Q: The target is the glutathione binding-like protein of Acinetobacter baumannii, and the binder is a 70-residue minibinder.

Target: LIPKSSSFERYEMMSLLSIISMDIHKNFSAFFYKEKIDSWIEVSKHKLSRSFDFIENKLQSNQYLNGNEISIADFYFFVMLHWCDYFSIDLEKWPKILNLKYNLGKRSSVQEVLKFESSIVL

Starting design: MREIAEKILKEFNEDGNKEEAIGYLTMLVLSKRYPLSEEKFEKPRAKTLKLMEMFFDGADEEEIIKVVEE

Here is the predicted structure of the unmutated complex.
């Protein structure tokens, strides 16, 4: 019997998505804002750094955010990491996150989405 | 957007990885331009969470595509 295997996976996934959404995605608003507000950007970078510290430690030896299998959380996180490139936020402090970004970036489907993104006005 | 979303769902349906297809649709939603306002981050963030909830609730492809289009 596999009781609540899908329920556990759902809770674990929603936790990852919540972290990415609230602790990472939301902190990019300062970078997209029409005016450059240095103090807001610096606070946002600090909050991003703390979030990346948490995720780096959570990854341990795992290939993906929720273990050894790719999940929807990895793709959401990849977009956040791609935004780091766009806004020149250095990721060298987090080698496991860099490795994840590299491995996700090699997937043909990810490359297809990135090609489509560059042809669409953001 | 609909055309691209349908293509992605079909490709991953054949490979049996619907979860990865939802992940790619999430990337498309996040790349879509929204009006420059407070909603620039709240609307795509809420849509992303909704798409992932729809995946776990077993929503069919047409329902998913409609959310991506919005």
């Amino acid at each position: 019997l596999i009781p609540k295997s899908s329920s556990f996976e759902r809770y674990e996934m929603m936790s990852l998505l919540s972290i990415i959404s609230m602790d990472i995605h939301k902190n990019f608003s300062a970078f997209f804002y029409k005016e450059k507000i240095d103090s807001w950007i610096e606070v946002s970078k600090h909050k991003l750094s703390r979030s990346f510290d948490f995720i780096e430690n959570k990854l341990q030896s795992n290939q993906y955010l929720n273990g050894n299998e790719i999940s929807i959380a990895d793709f959401y996180f990849f977009v956040m990491l791609h935004w780091c490139d766009y806004f020149s936020i250095d990721l060298e402090k987090w080698p496991k996150i860099l490795n994840l970004k590299y491995n996700l970036g090699k997937r043909s489907s990810v490359q297809e989405v990135l090609k489509f993104e560059s042809s669409i006005v953001l | 957007m609909r055309e691209i979303a349908e293509k992605i769902l079909k490709e991953f349906n054949e490979d049996g990885n619907k979860e990865e297809a939802i992940g790619y649709l999430t990337m498309l939603v996040l790349s879509k331009r929204y009006p420059l306002s407070e909603e620039k981050f709240e609307k795509p963030r809420a849509k992303t969470l909704k798409l992932m909830e729809m995946f776990f609730d077993g929503a069919d492809e047409e329902e998913i595509i409609k959310v991506v289009e919005e």

How does the binder sit?

A: All structures and binding effects here are computed, not observed. The binder's second helix lays Tyr24, Met27 and Leu30 on a largely hydrophobic target surface including Phe75, Tyr76, Val79 and Val113. Its third helix sets Phe41 among the target's His25, Phe28, Phe32 and Trp83. Binder Glu20 and Asp57 form salt bridges with target Arg107 and Arg10, respectively. This is the first working design.

Q: True or false: methionine in place of Ile4, serine in place of Lys32 and leucine in place of Ile65 would favor binding.

A: False; predicted binding is about the same, so the working design stays. Met4, in the first helix, rests on the target's Phe116 as isoleucine does. The other two positions make no steady target contact before or after.

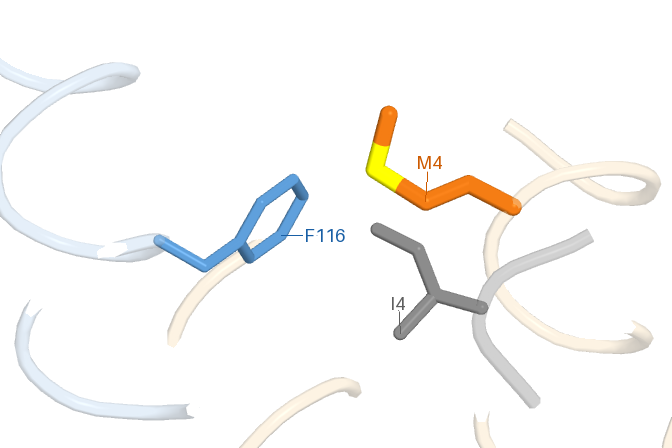
Methionine in place of Ile4 by target Phe116, with the old side chain gray, the new one orange and target residues blue. These views use one predicted model apiece and draw its polar contacts as dashes; only those that persist from model to model count as bonds in the text.

Q: Do leucine in place of Met27, glutamine in place of Arg33 and methionine in place of Phe41 make the binder less effective?

A: Yes, predicted binding is weaker, and the mutant has no reliable placement. Met27 and Phe41 each occupy a hydrophobic cluster, while loop residue Arg33 touches the target's Leu122. Losing Phe41's ring among aromatic neighbors may hurt, but the effects cannot be separated.

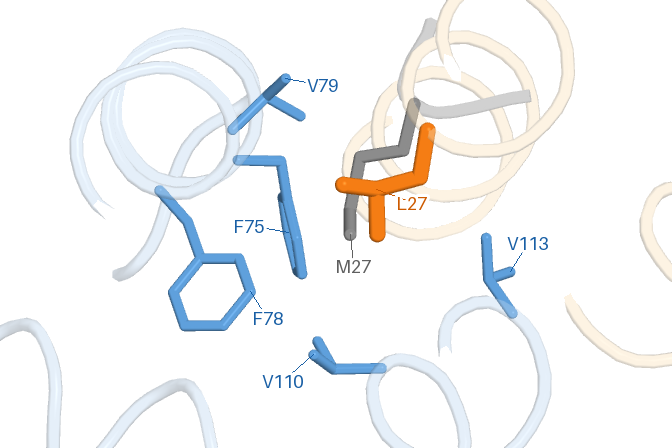
Leucine in place of Met27, with target Phe75, Phe78, Val79, Val110 and Val113.

Q: With threonine in place of Ile22 and glycine in place of Leu49, is binding stronger or weaker?

A: Weaker, by prediction, with an uncertain pose. Ile22 lies against the target's Ile72, and threonine offers less hydrophobic surface. Leu49 only grazes the target's Ser21, but glycine could loosen the binder's third helix.

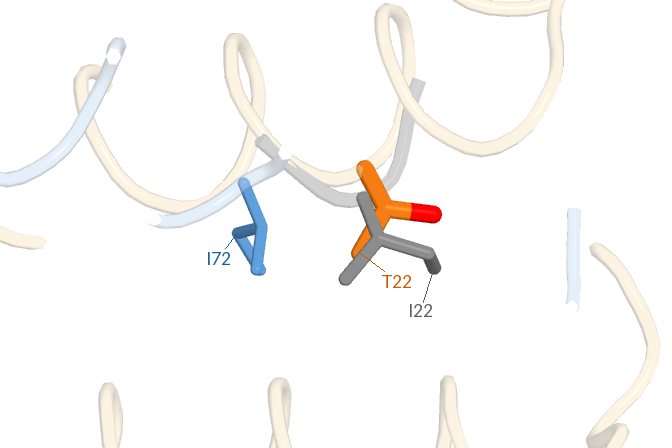
Threonine in place of Ile22, with target Ile72.

Q: Would lysine in place of Glu20, aspartate in place of Ile22 and asparagine in place of Asp57 be preferred over the working design?

A: No, the working design is expected to bind better. The mutant cannot be placed with confidence, but it gives up both acids that pair with target arginines and puts a charge where the target's Ile72 meets a hydrophobic partner.

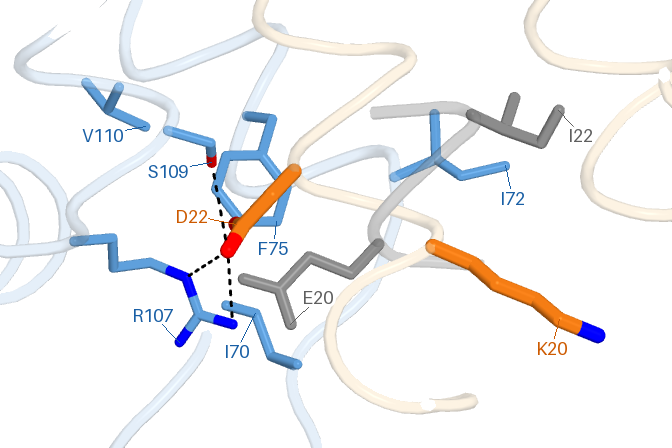
Lysine in place of Glu20 and aspartate in place of Ile22, with target Ile72, Phe75 and Arg107.

Q: How does a mutant with leucine in place of Tyr24 and phenylalanine in place of Tyr34 rank against the working design?

A: Above it in predicted binding, so it becomes the working design. Leu24 gives up tyrosine's hydrogen bonds to the target's Arg107 and Ser109, still rests on Phe75 and Ser109, and adds Val110 and Val113. Hydrophobic fit may matter more here than those bonds. Phe34, in the loop, only brushes the target's Phe32, though it could contribute.

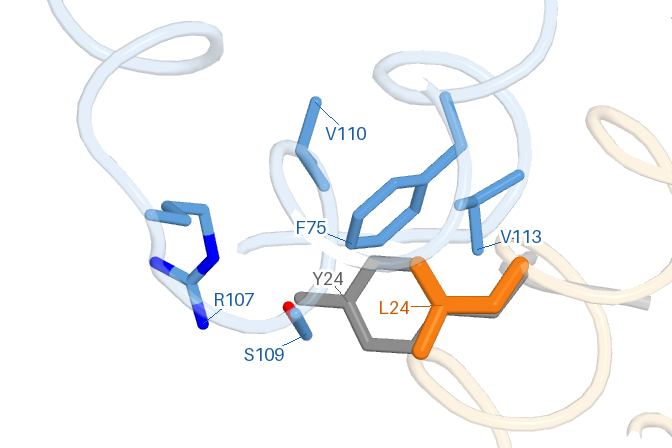
Leucine in place of Tyr24, with target Phe75, Arg107, Ser109, Val110 and Val113.

Q: True or false: arginine in place of Lys18, arginine in place of Leu24 and isoleucine in place of Glu38 would favor binding.

A: False; predicted binding is far worse, and no dependable pose emerges. Lys18 and Glu38 have little or no target contact, so suspicion falls on Arg24, which brings a charge to the target's hydrophobic Phe75, Val110 and Val113.

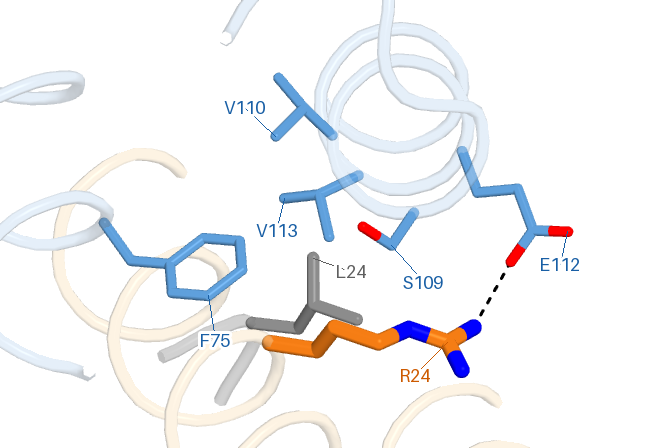
Arginine in place of Leu24, with target Phe75, Ser109, Val110 and Val113.

Q: Do arginine in place of Lys18, leucine in place of Met27 and glutamate in place of Arg45 make the binder less effective?

A: Yes, modelled binding drops and the placement is uncertain. Arg45, in the third helix, hydrogen-bonds to the target's Ser21 and leans on His25. Glutamate would remove a like-charge pairing with the target's Lys26, but it is shorter and cannot donate those bonds, which may explain the loss.

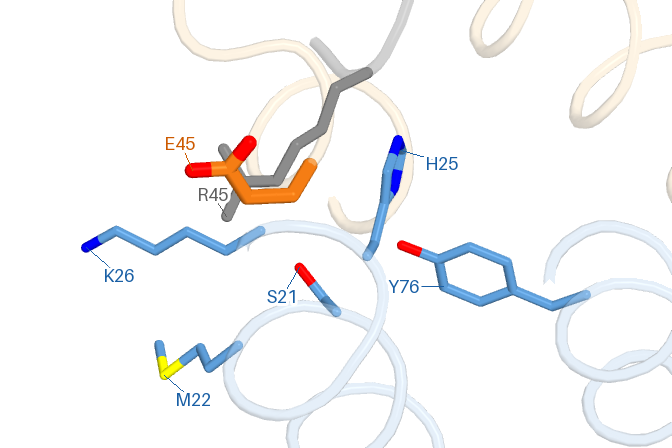
Glutamate in place of Arg45, with target Ser21, His25 and Lys26.

Q: With isoleucine in place of Thr26 and leucine in place of Met27, is binding stronger or weaker?

A: Much stronger, as predicted, and both replacements enter the working design. In the second helix, Thr26 hardly reaches the target's Tyr76, whereas Ile26 sits against its ring. Leu27 keeps the target's Phe78, Val79, Val110 and Val113 but loses Phe75 and Leu114. Binder Leu30 and Leu36 also gain target Trp83 and Phe87, respectively. The pair may seat the helix better, and leucine at 27 is evidently no obstacle in itself.

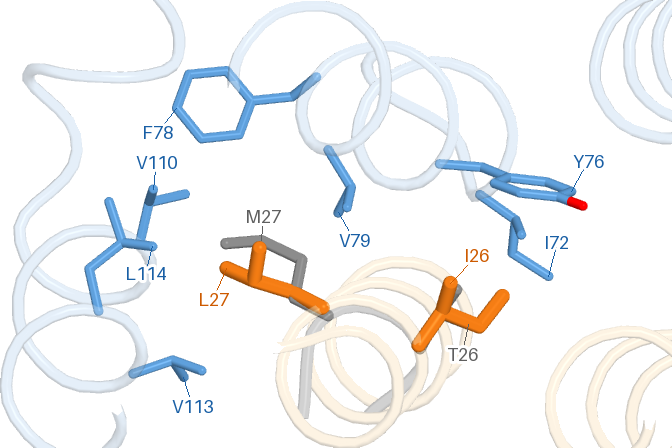
Isoleucine in place of Thr26 and leucine in place of Met27, with target Tyr76, Phe78, Val79, Val110 and Val113.

Q: Would methionine in place of Ile4, histidine in place of Ser31 and isoleucine in place of Met52 be preferred?

A: Yes, this mutant is predicted to bind better and becomes the working design. In the loop, the larger His31 keeps serine's contact with the target's Glu117 and adds Leu114. Met4 reaches the target's Glu112 as well as Phe116, and binder Lys7 gains a salt bridge to Glu112. Ile52 retains the target's Leu17 and Tyr76. The credit cannot be divided.

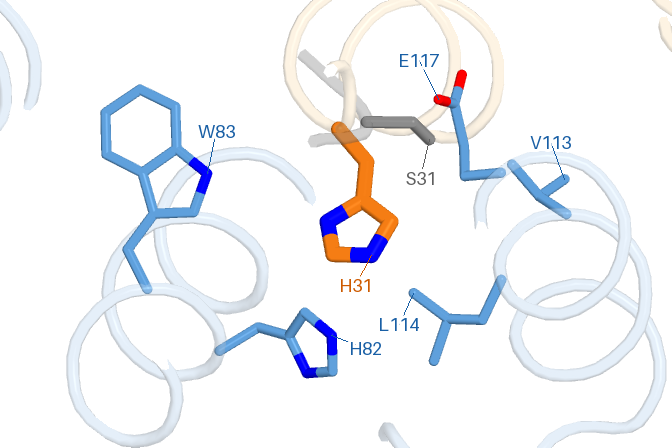
Histidine in place of Ser31, with target Leu114 and Glu117.

Q: Where do lysine in place of Leu36 and glutamate in place of Arg45 rank?

A: Far below the working design in predicted binding. Leu36, in the loop, nestles among the target's Phe32, Tyr86 and Phe87, while lysine finds no steady contact. Glu45 keeps the target's His25 but loses Lys26 and the hydrogen bond to Ser21's backbone. A backbone bond between binder Ser37 and target Phe32 also goes.

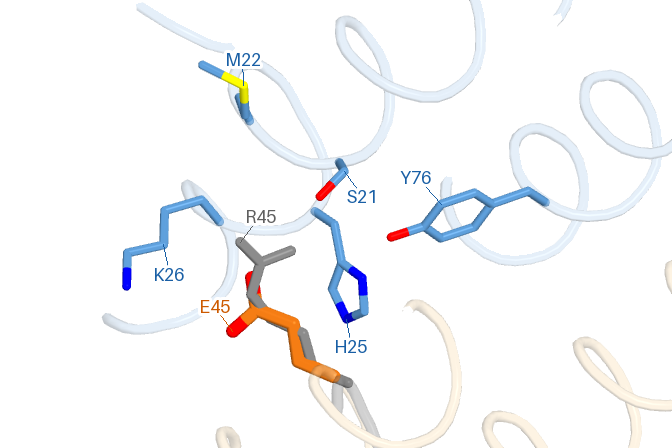
Glutamate in place of Arg45, with target Ser21, His25 and Lys26.

Q: True or false: arginine in place of Val29, proline in place of His31 and tryptophan in place of Lys40 would favor binding.

A: False; they are predicted to weaken it. Pro31 trades the target's Leu114 and Glu117 for Trp83, Trp40 settles on the target's Phe32, and position 29 stays clear. Binder Ser37 loses its backbone bond, so proline may be reshaping the loop at a cost the new contacts do not repay.

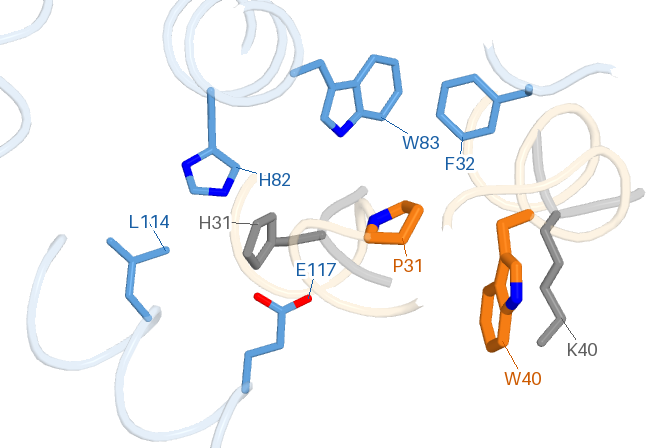
Proline in place of His31 and tryptophan in place of Lys40, with target Phe32, Trp83, Leu114 and Glu117.

Q: Do leucine in place of Met4 and lysine in place of Leu36 make the binder less effective?

A: Yes, according to the prediction. Leu4 keeps the target's Phe116 but misses Glu112. Lys36 again leaves the aromatic patch, probably because a charged tip suits those rings less than leucine does.

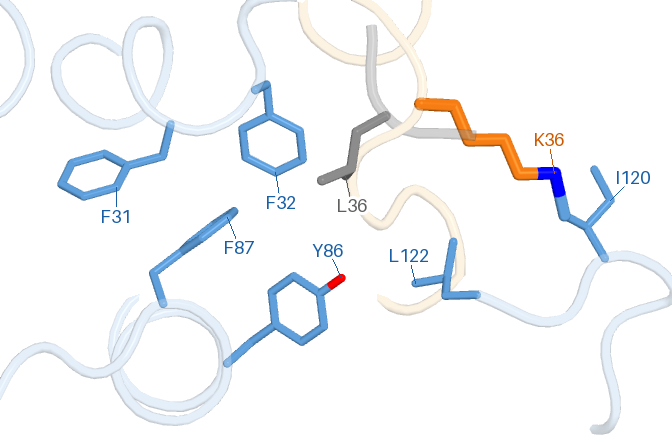
Lysine in place of Leu36, with target Phe32, Tyr86 and Phe87.

Q: With serine in place of Glu19, lysine in place of Leu36 and glutamine in place of Glu70, is binding stronger or weaker?

A: Weaker, as modelled. In the second helix, Ser19 exchanges glutamate's packing on the target's Met13, Ser71 and Ile72 for a hydrogen bond to Ile72's backbone. Lys36 only skims the target's Phe32, and binder position 70 makes no steady contact. Lost packing at 19 or 36 could be responsible.

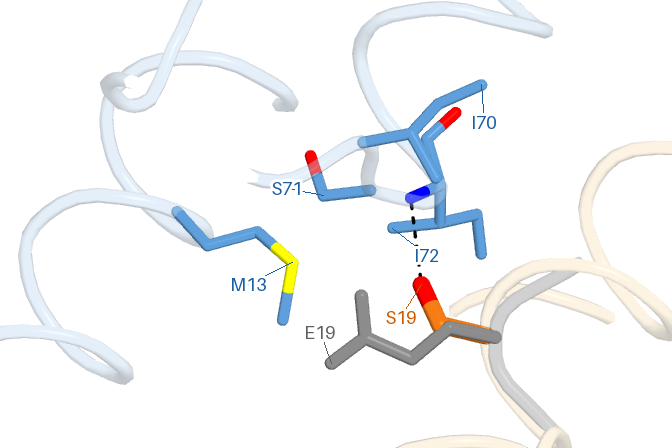
Serine in place of Glu19, with target Met13, Ser71 and Ile72.

Q: Would serine in place of Lys32 and isoleucine in place of Glu38 be preferred?

A: No; predicted binding is about equal, and the working design stays. Ser32 meets the target's Phe116, and Ile38 adds the target's Ser29 and Phe32 to glutamate's contact with Tyr33. However, binder Leu27, Leu30 and Leu36 each lose some packing, so gains and losses may cancel.

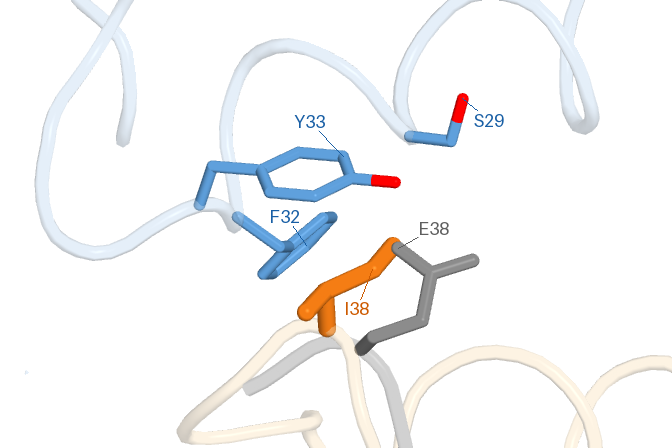
Isoleucine in place of Glu38, with target Ser29, Phe32 and Tyr33.

Q: Where do arginine in place of His31 and lysine in place of Leu36 rank?

A: Below the working design, by prediction. Arg31 shifts from the target's Leu114 and Glu117 to Val113 and Phe116, forming no salt bridge. Lys36 loses the target's Tyr86 and Phe87. Every mutant with this lysine fares worse, which implicates it, although it never appears alone.

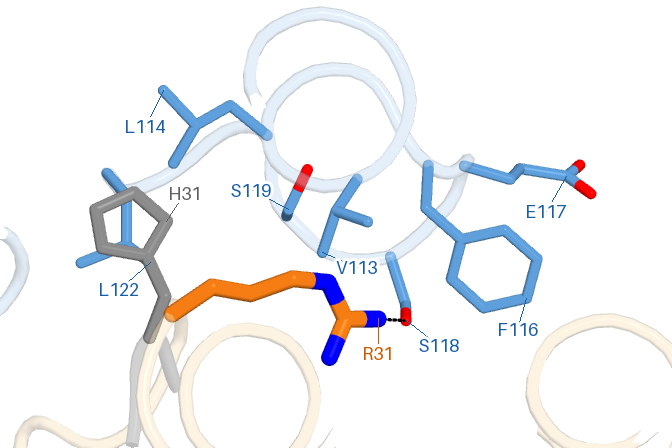
Arginine in place of His31, with target Val113, Leu114, Phe116 and Glu117.

Q: True or false: tyrosine in place of Ile8 and aspartate in place of Glu20 would favor binding.

A: False; computed binding is weaker. Tyr8, in the first helix, gains a hydrogen bond to the target's Glu112 and firmer contact with Val113. Asp20 keeps the target's Phe75 but loses the Arg107 salt bridge and Ser109 hydrogen bond. The charge is unchanged, so the shorter reach is a likely problem.

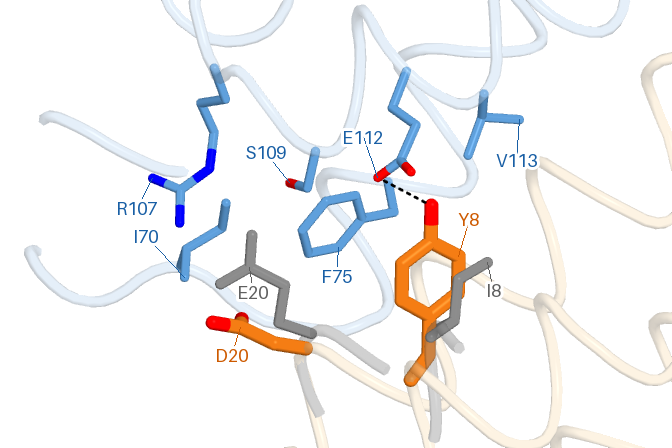
Tyrosine in place of Ile8 and aspartate in place of Glu20, with target Phe75, Arg107, Ser109, Glu112 and Val113.

Q: Do glutamine in place of Arg33 and asparagine in place of Phe41 make the binder less effective?

A: Yes, far less effective in the prediction. Asn41 hydrogen-bonds to the target's His25 and Ser29 but loses Lys26, Phe28 and Trp83. Since Arg33 makes only glancing contact, the likelier cause is a small polar group occupying a site suited to a ring.

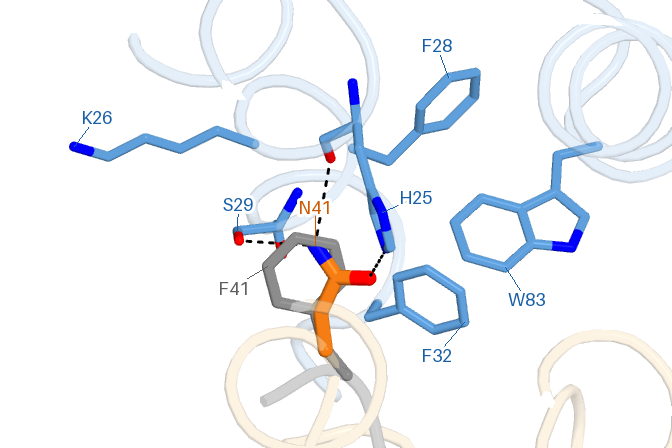
Asparagine in place of Phe41, with target His25, Phe28, Ser29, Phe32 and Trp83.

Q: With isoleucine in place of Leu24 and isoleucine in place of Leu36, is binding stronger or weaker?

A: Predicted binding is weaker. Both positions keep the same target partners, so the contacts explain little, though binder Leu27 loses target Leu114. Branching nearer the backbone may fit less comfortably.

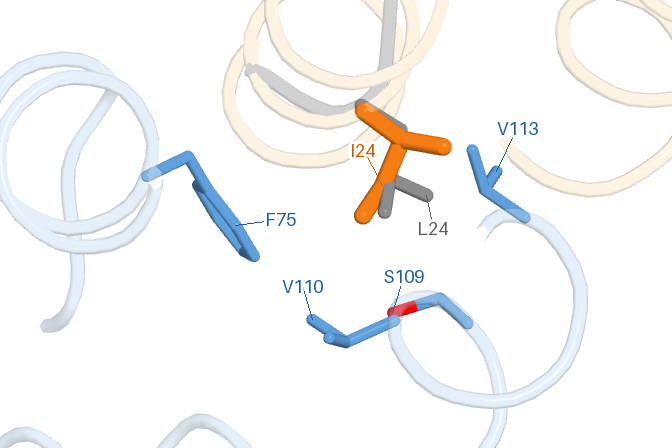
Isoleucine in place of Leu24, with target Phe75, Ser109, Val110 and Val113.

Q: Which design is best overall?

A: The working design, which carries Met4, Leu24, Ile26, Leu27, His31, Phe34 and Ile52. It is predicted to bind far better than the start, with a confidently modelled interface.

Final design: MREMAEKILKEFNEDGNKEEAIGLLILLVLHKRFPLSEEKFEKPRAKTLKLIEMFFDGADEEEIIKVVEE

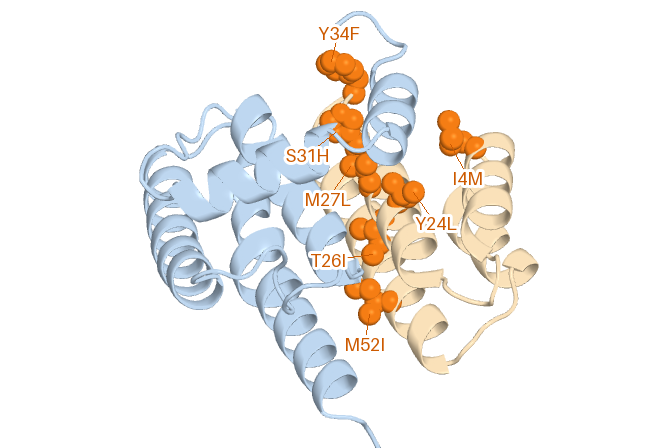
The whole final complex, with the target pale blue, the binder pale orange and side chains that differ from the start as orange spheres.

Q: What does this target want from a binder?

A: The predictions favor a hydrophobic second helix, with Leu24 and Leu27 against the target's Val110 and Val113, Ile22 on its Ile72, and Ile26 and Leu30 on its Tyr76. They also favor leucine at binder position 36 for the target's Phe32, Tyr86 and Phe87, and an aromatic ring at 41 beside its Phe28 and Trp83.

Around that core, they favor polar side chains with enough reach: binder Glu20 to target Arg107, Arg45 to Ser21's backbone, and His31 to Leu114 and Glu117.

They disfavor mutants with charges at binder positions 22, 24 or 36, a shortened or reversed acid at 20, glutamate at 45, proline at 31 or a small polar residue at 41. Even trading the leucines at 24 and 36 for isoleucine lowers predicted binding. Because the replacements come in groups, these single-position preferences remain inferences.